Researcher: Our target, a DUF1036 domain-containing protein from Rhodospirillales, offers a site where aromatic rings lie among charged side chains, largely on strands. How can a minibinder cover the rings while accommodating the charges?

The target sequence is: MKIRSVAMAALTVAGVATVTAPAFAEYKVCNKTKQTTSVAVGYYDDKTPDGVENGVWVSEGWWNVDPGKCATPITGPLKVRYVYVYAEHPDGTGWTGENPFCVKDAEFTIRGNENCERRGFASKNFSEVDTGAEAKSYTTNLTDD

The starting binder is: VKSLPGLDYDSEAEFEAALAGFELTDDEREMIERVRAGRFSEEEVREFLIRAMATTTDPERFHELRRLLWAAVRRARRRRQ

A model of the two together, with the target as the first chain:
Amino acid sequence: MKIRSVAMAALTVAGVATVTAPAFAEYKVCNKTKQTTSVAVGYYDDKTPDGVENGVWVSEGWWNVDPGKCATPITGPLKVRYVYVYAEHPDGTGWTGENPFCVKDAEFTIRGNENCERRGFASKNFSEVDTGAEAKSYTTNLTDD
Amino acid sequence: VKSLPGLDYDSEAEFEAALAGFELTDDEREMIERVRAGRFSEEEVREFLIRAMATTTDPERFHELRRLLWAAVRRARRRRQ
Repeated sequence: MKIRSVAMAALTVAGVATVTAPAFAEYKVCNKTKQTTSVAVGYYDDKTPDGVENGVWVSEGWWNVDPGKCATPITGPLKVRYVYVYAEHPDGTGWTGENPFCVKDAEFTIRGNENCERRGFASKNFSEVDTGAEAKSYTTNLTDD
Repeated sequence: VKSLPGLDYDSEAEFEAALAGFELTDDEREMIERVRAGRFSEEEVREFLIRAMATTTDPERFHELRRLLWAAVRRARRRRQ
């Protein structure tokens, strides 16, 4: 017999099951500007394939975020304190930092942040974002000025 | 071109405590000592950090190293004035 043991129903009551709900600790980017913004994110992936001892820096893009809208580039759970973000408007202005990652002019997930041009990619400098110590949701707001 | 806000230390005492509590490798110690003595270029610091980023196995430690090193650079710059 397959039961959805909906423990919650049982207890509701009292609400006492302090069930730790799954945390959806997401990373969100909201465009508070008047132009569409193309967003890429970077992060360290510590899932090591057999025979590889180090993790790898990964970049992903693009999320095209209209004025007043948000995207959720990392749906969670967010398990890293530092995330990296690059964003630009169609006119070439935007947000940069000092942390290089590879990108390309299409939807991408790129593993490794070195030798971008040799690998047929471009390199962009991402800003680091401190999302805090514990798996919590975090939002970066991109603003004019 | 805009940057997102960076982090620095609120005081010299906080910076010195953070630096003293950080277990540096020999190469990292040498770089910080050169910076504090004014014997550096910002390009050298940037290249050092790019290599550290590419080889790290502990990204949170890498972030703290980066924070310490740029804080040292900012302090060395103020002394040059």

Modeller: All the structures and outcomes here are computed predictions, and real binding may differ. Initially, the binder's N-terminal loop lies along target Gly94 to Thr96. Its third and fourth helices and the loop between them meet target Tyr44, Trp57 and Tyr82.

Researcher: What does p.Ser3Asn do in the binder's N-terminal loop?

Modeller: It is predicted to diminish binding. Serine only grazes target Thr96, yet asparagine leaves no reliable pose. So faint a contact doesn't explain the loss.

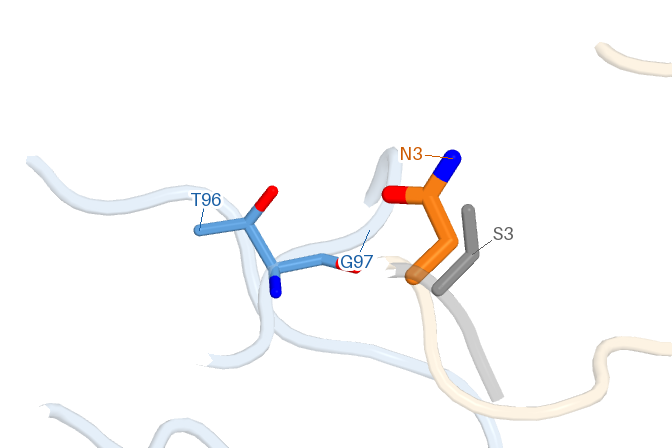
Binder p.Ser3Asn near target Thr96 and Gly97, with the old side chain gray, the new one orange and target residues blue. Throughout, dashed lines are the polar contacts of just the one model drawn; the discussion ignores those that don't recur across predictions.

Researcher: And p.Pro59Lys, in the fourth helix?

Modeller: That design is expected to be a much weaker binder. Proline rests against target Tyr44 and Trp57, while lysine yields no dependable placement. A compact, rigid ring probably suits these aromatics better than a flexible, charged chain.

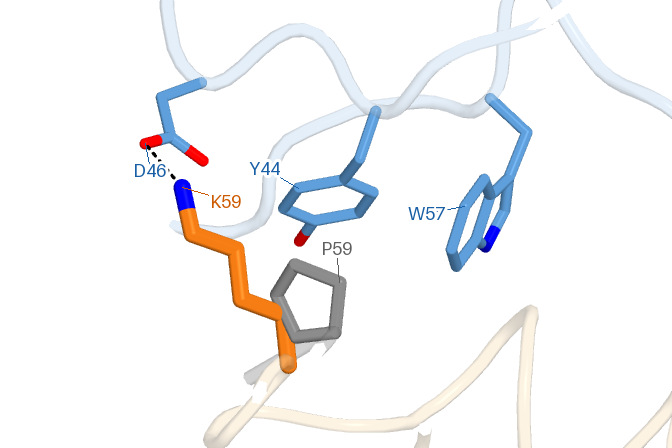
Binder p.Pro59Lys with target Tyr44, Asp46 and Trp57.

Researcher: What about p.Leu7Tyr, in the N-terminal loop?

Modeller: It is predicted to be tolerated, without gain. Neither side chain keeps steady contact with the target, so the starting design remains the current lead.

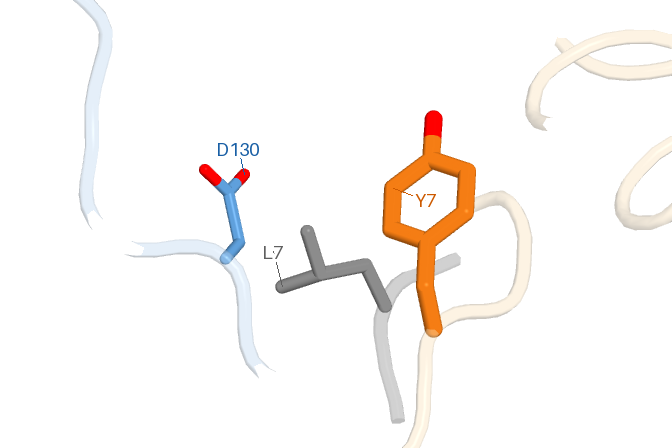
Binder p.Leu7Tyr near target Asp130.

Researcher: How does p.His63Ser fare in the fourth helix?

Modeller: It is predicted to bind better and becomes the current lead. Histidine packs against and hydrogen-bonds to target Tyr82 and Glu128. Serine keeps the Tyr82 packing and the Glu128 bond. Binder Arg67 gains a salt bridge to Glu128, though binder Leu4 loses target Trp95. The smaller side chain may give its neighbours room.

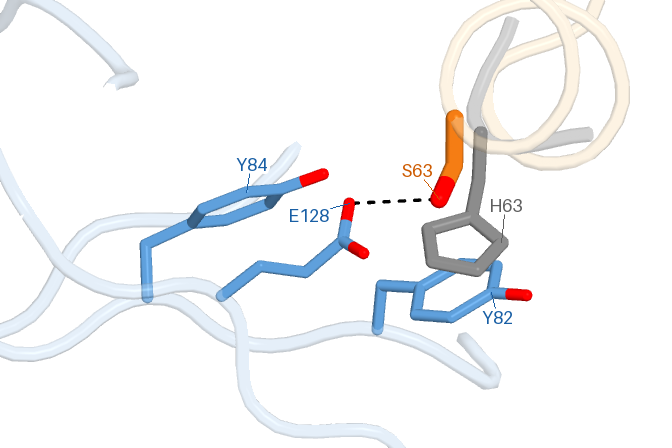
Binder p.His63Ser with target Tyr82, Tyr84 and Glu128.

Researcher: Building on that, what of p.Thr56Ser, between the third and fourth helices?

Modeller: This design is predicted to bind worse, so the swap is dropped. Threonine packs on target Trp57 and hydrogen-bonds through its backbone to target Tyr44. Serine merely brushes Tyr44, and contacts gained elsewhere apparently don't compensate. Threonine's methyl may help seat the loop.

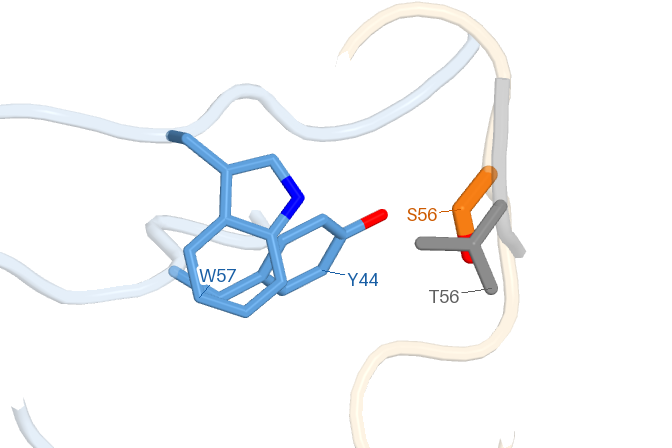
Binder p.Thr56Ser with target Tyr44 and Trp57.

Researcher: And p.Arg67Phe, in the fourth helix?

Modeller: The swap is predicted to be damaging. Arginine's salt bridge to target Glu128 disappears, and phenylalanine finds no stable partner. Binder Arg66 also loses its bridge to target Glu98. An uncharged ring seems poorly matched to this acidic patch.

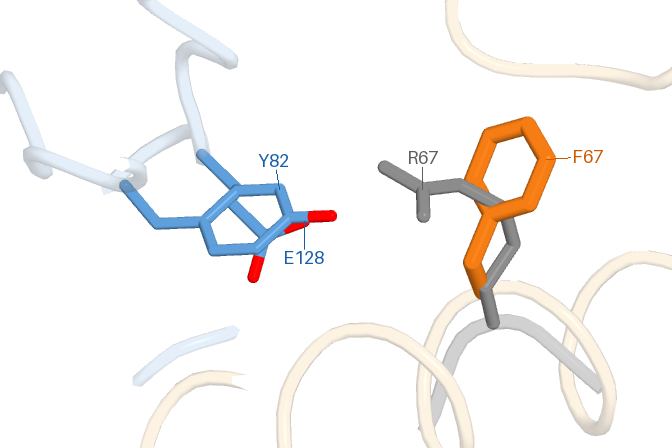
Binder p.Arg67Phe with target Tyr82 and Glu128.

Researcher: What happens with p.Met53Gln, in the third helix?

Modeller: It is predicted to diminish binding sharply. Methionine packs against target Trp57 and Phe101, and its backbone hydrogen-bonds to Trp57. Glutamine gives no trustworthy pose. Its length is similar, but its polar amide probably sits badly against those rings.

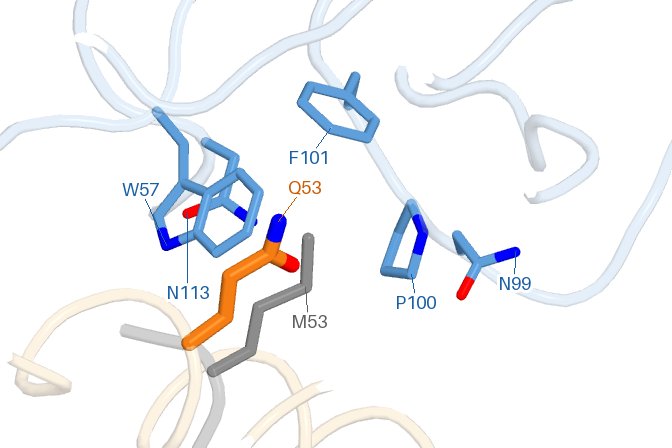
Binder p.Met53Gln with target Trp57, Pro100, Phe101 and Asn113.

Researcher: How about p.Arg74Leu, further along the fourth helix?

Modeller: Predicted binding is essentially unchanged. Leucine makes no lasting contact, and target Glu98 loses its salt bridges to both binder Arg74 and Arg66. Those pairings appear dispensable, but the current lead stays.

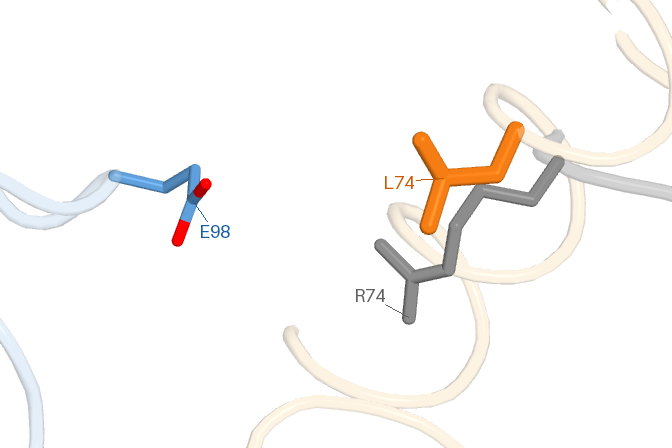
Binder p.Arg74Leu with target Glu98.

Researcher: Back in the N-terminal loop, what does p.Leu4Thr do?

Modeller: It is predicted to bind about as well, and isn't kept. Leucine packs on target Ser127 and Thr140, whereas threonine only skims target Thr96, Ser127 and Glu128. Binder Lys2 also loses its salt bridge to target Asp144, which suggests this loop has some latitude.

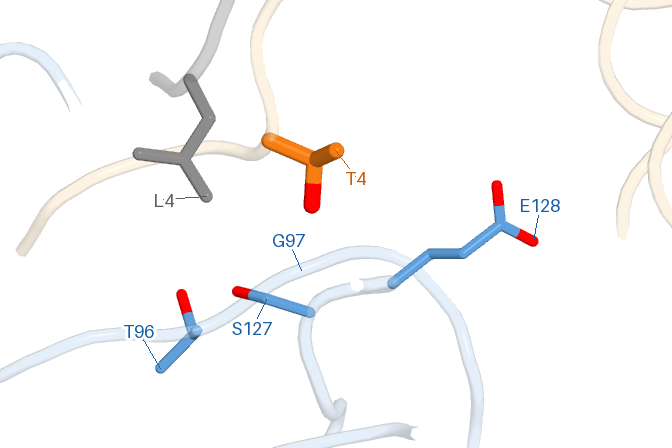
Binder p.Leu4Thr near target Thr96, Ser127 and Glu128, with the old binder laid onto the new pose.

Researcher: And p.Lys2Met, in the same loop?

Modeller: That is predicted to be tolerated, with no advantage. Methionine gives up the salt bridge to target Asp144 and the backbone bond to target Thr96. It retains backbone pairing with target Gly94 and packing on target Trp95, neither of which needs a charge.

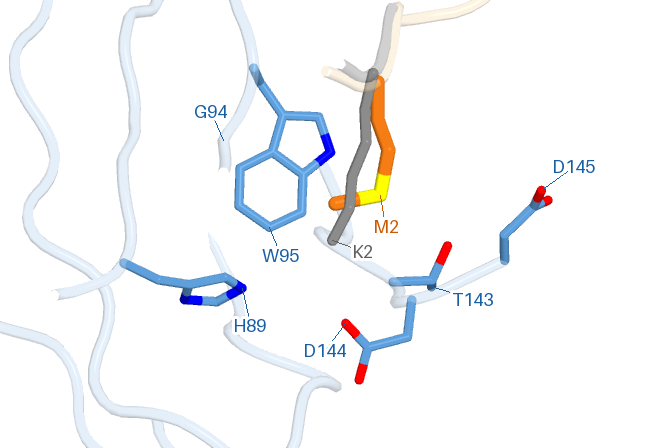
Binder p.Lys2Met with target Gly94, Trp95 and Asp144.

Researcher: What about p.Met53Tyr, in the third helix?

Modeller: It is predicted to bind far worse. Methionine's packing on target Trp57 and Phe101 gives way to an uncertain pose. Taken with glutamine, this suggests the spot needs a side chain both nonpolar and flexible.

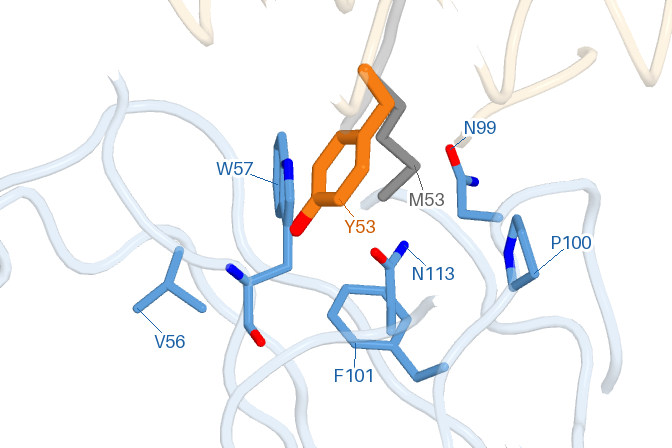
Binder p.Met53Tyr with target Trp57, Pro100 and Phe101, the variant laid onto the earlier design's pose.

Researcher: What comes of p.Arg66Ser, in the fourth helix?

Modeller: It is predicted to boost binding, and joins Ser63 in the current lead. Arginine forms salt bridges with target Glu98 and Glu128 and hydrogen-bonds to target Asn99. Serine keeps just the Asn99 bond. Meanwhile, binder Leu4, Ile50 and Met53 gain packing on target Trp95, Glu114 and Asn113, respectively. Shedding bulk may let the binder settle more favorably.

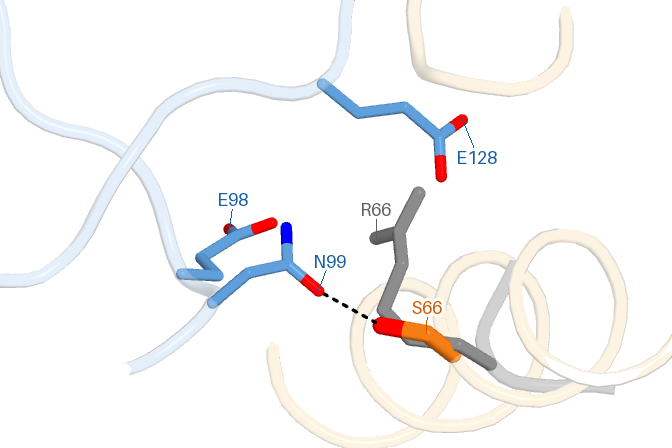
Binder p.Arg66Ser with target Glu98, Asn99 and Glu128.

Researcher: On that background, how does p.Lys2Arg fare?

Modeller: Predicted binding holds level, so lysine stays. Arginine preserves the backbone pairing, the packing on target Trp95 and the bridge to target Asp144. It trades a hydrogen bond to the backbone of target Thr143 for one to target His89.

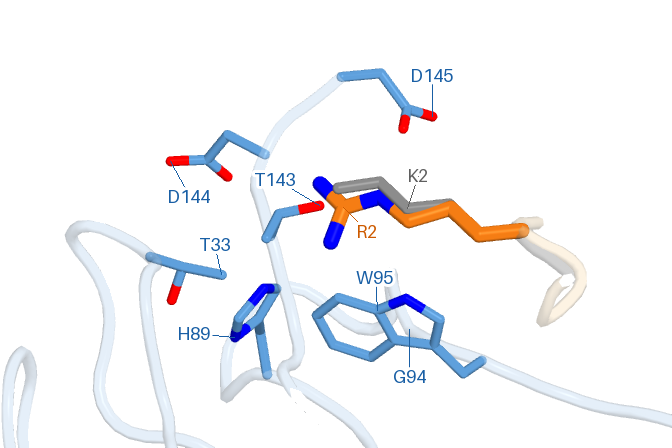
Binder p.Lys2Arg with target His89, Trp95, Thr143 and Asp144.

Researcher: And p.Thr55Ser, at the end of the third helix?

Modeller: It is predicted to be neutral and isn't adopted. Both residues make only glancing contact with target Asn54, so the methyl seems to matter little here.

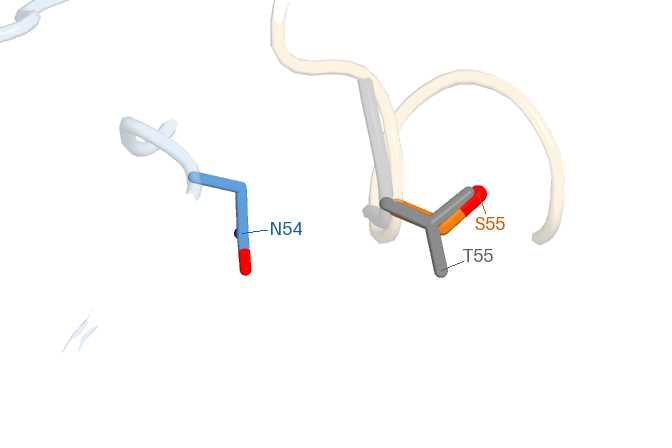
Binder p.Thr55Ser near target Asn54.

Researcher: What does p.Leu4Met do in the N-terminal loop?

Modeller: The design is expected to be an equally strong binder, and leucine stays. Methionine keeps leucine's packing on target Trp95, Ser127 and Thr140 and also reaches target Val85. As with threonine, altered packing here makes little apparent difference.

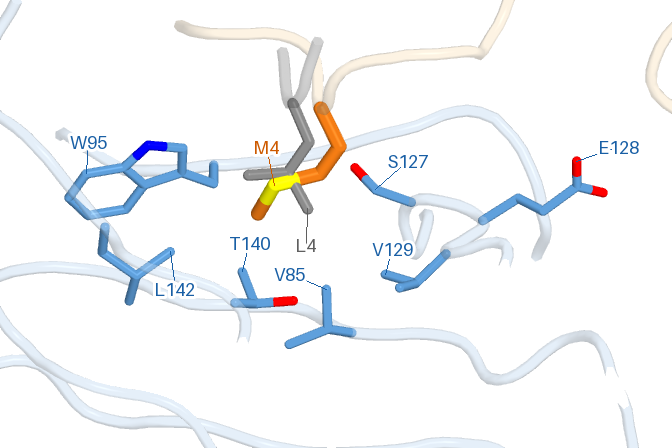
Binder p.Leu4Met with target Val85, Trp95, Ser127 and Thr140.

Researcher: What about p.Glu60Leu, early in the fourth helix?

Modeller: It is predicted to be tolerated, leaving the current lead in place. Leucine lies against target Arg81 and Tyr82 as glutamate does, so that packing seems not to require a charge. Binder Lys2 loses its backbone pairing with target Gly94 and Thr96, without evident cost.

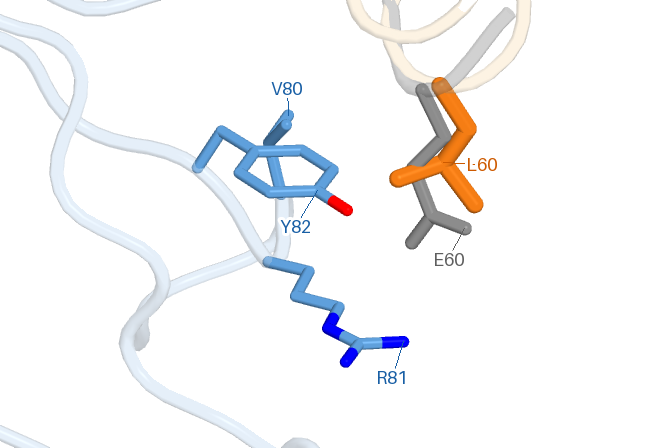
Binder p.Glu60Leu with target Val80, Arg81 and Tyr82.

Researcher: And p.Glu60Asp?

Modeller: This swap is predicted to be advantageous and enters the current lead. Aspartate keeps the packing on target Arg81 and Tyr82, adds target Val80, and hydrogen-bonds to the Arg81 backbone. Binder Pro59 and Glu64 gain packing on Val80 and Tyr82, respectively, while binder Lys2 loses its bonds to target Thr96 and Thr143. The shorter side chain probably permits a closer fit, with a hydrogen bond leucine's side chain cannot offer.

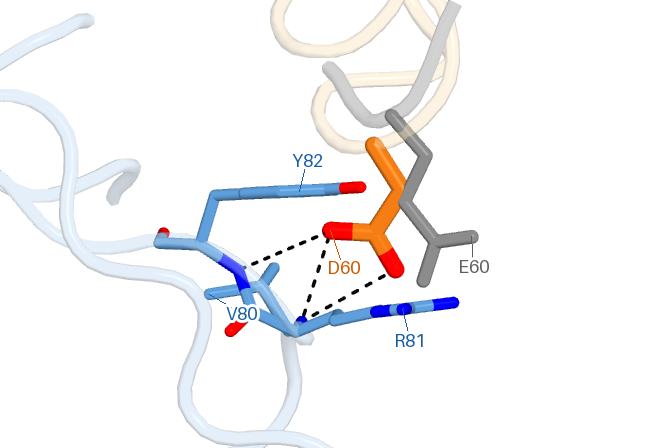
Binder p.Glu60Asp with target Val80, Arg81 and Tyr82.

Researcher: Which design is best overall?

Modeller: The one carrying p.Glu60Asp/p.His63Ser/p.Arg66Ser is predicted to bind far better than the start, with a confidently modelled interface. In it, binder Ser63 hydrogen-bonds to target Tyr84, and binder Arg67 pairs with target Asp130.

Its sequence is: VKSLPGLDYDSEAEFEAALAGFELTDDEREMIERVRAGRFSEEEVREFLIRAMATTTDPDRFSELSRLLWAAVRRARRRRQ

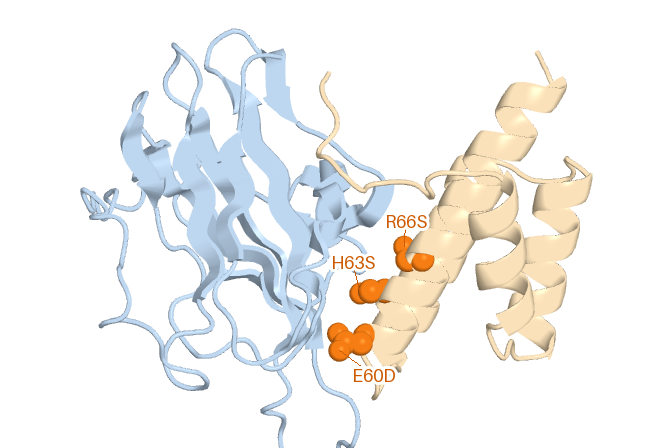
The final complex, with the target pale blue, the binder pale orange and side chains that differ from the start as orange spheres.

Researcher: So what does this target want from a binder?

Modeller: The predictions favor close packing on the target's Tyr44, Trp57 and Phe101, supplied by the binder's flexible, nonpolar Met53, branched Thr56 and compact Pro59. Along the binder's fourth helix, they favor short polar side chains: Asp60 at the backbone of target Arg81, Ser63 by target Tyr82 and Tyr84, and Ser66 at target Asn99. Arginine is worth keeping at binder position 67, near the target's acidic residues, while positions 2, 4, 7, 55 and 74 accept the alternatives tried.

They argue against glutamine or tyrosine at binder position 53 and lysine at 59 above all, and also against serine at 56, phenylalanine at 67 and asparagine at 3. At this site, a snug fit appears to matter more than accumulating salt bridges.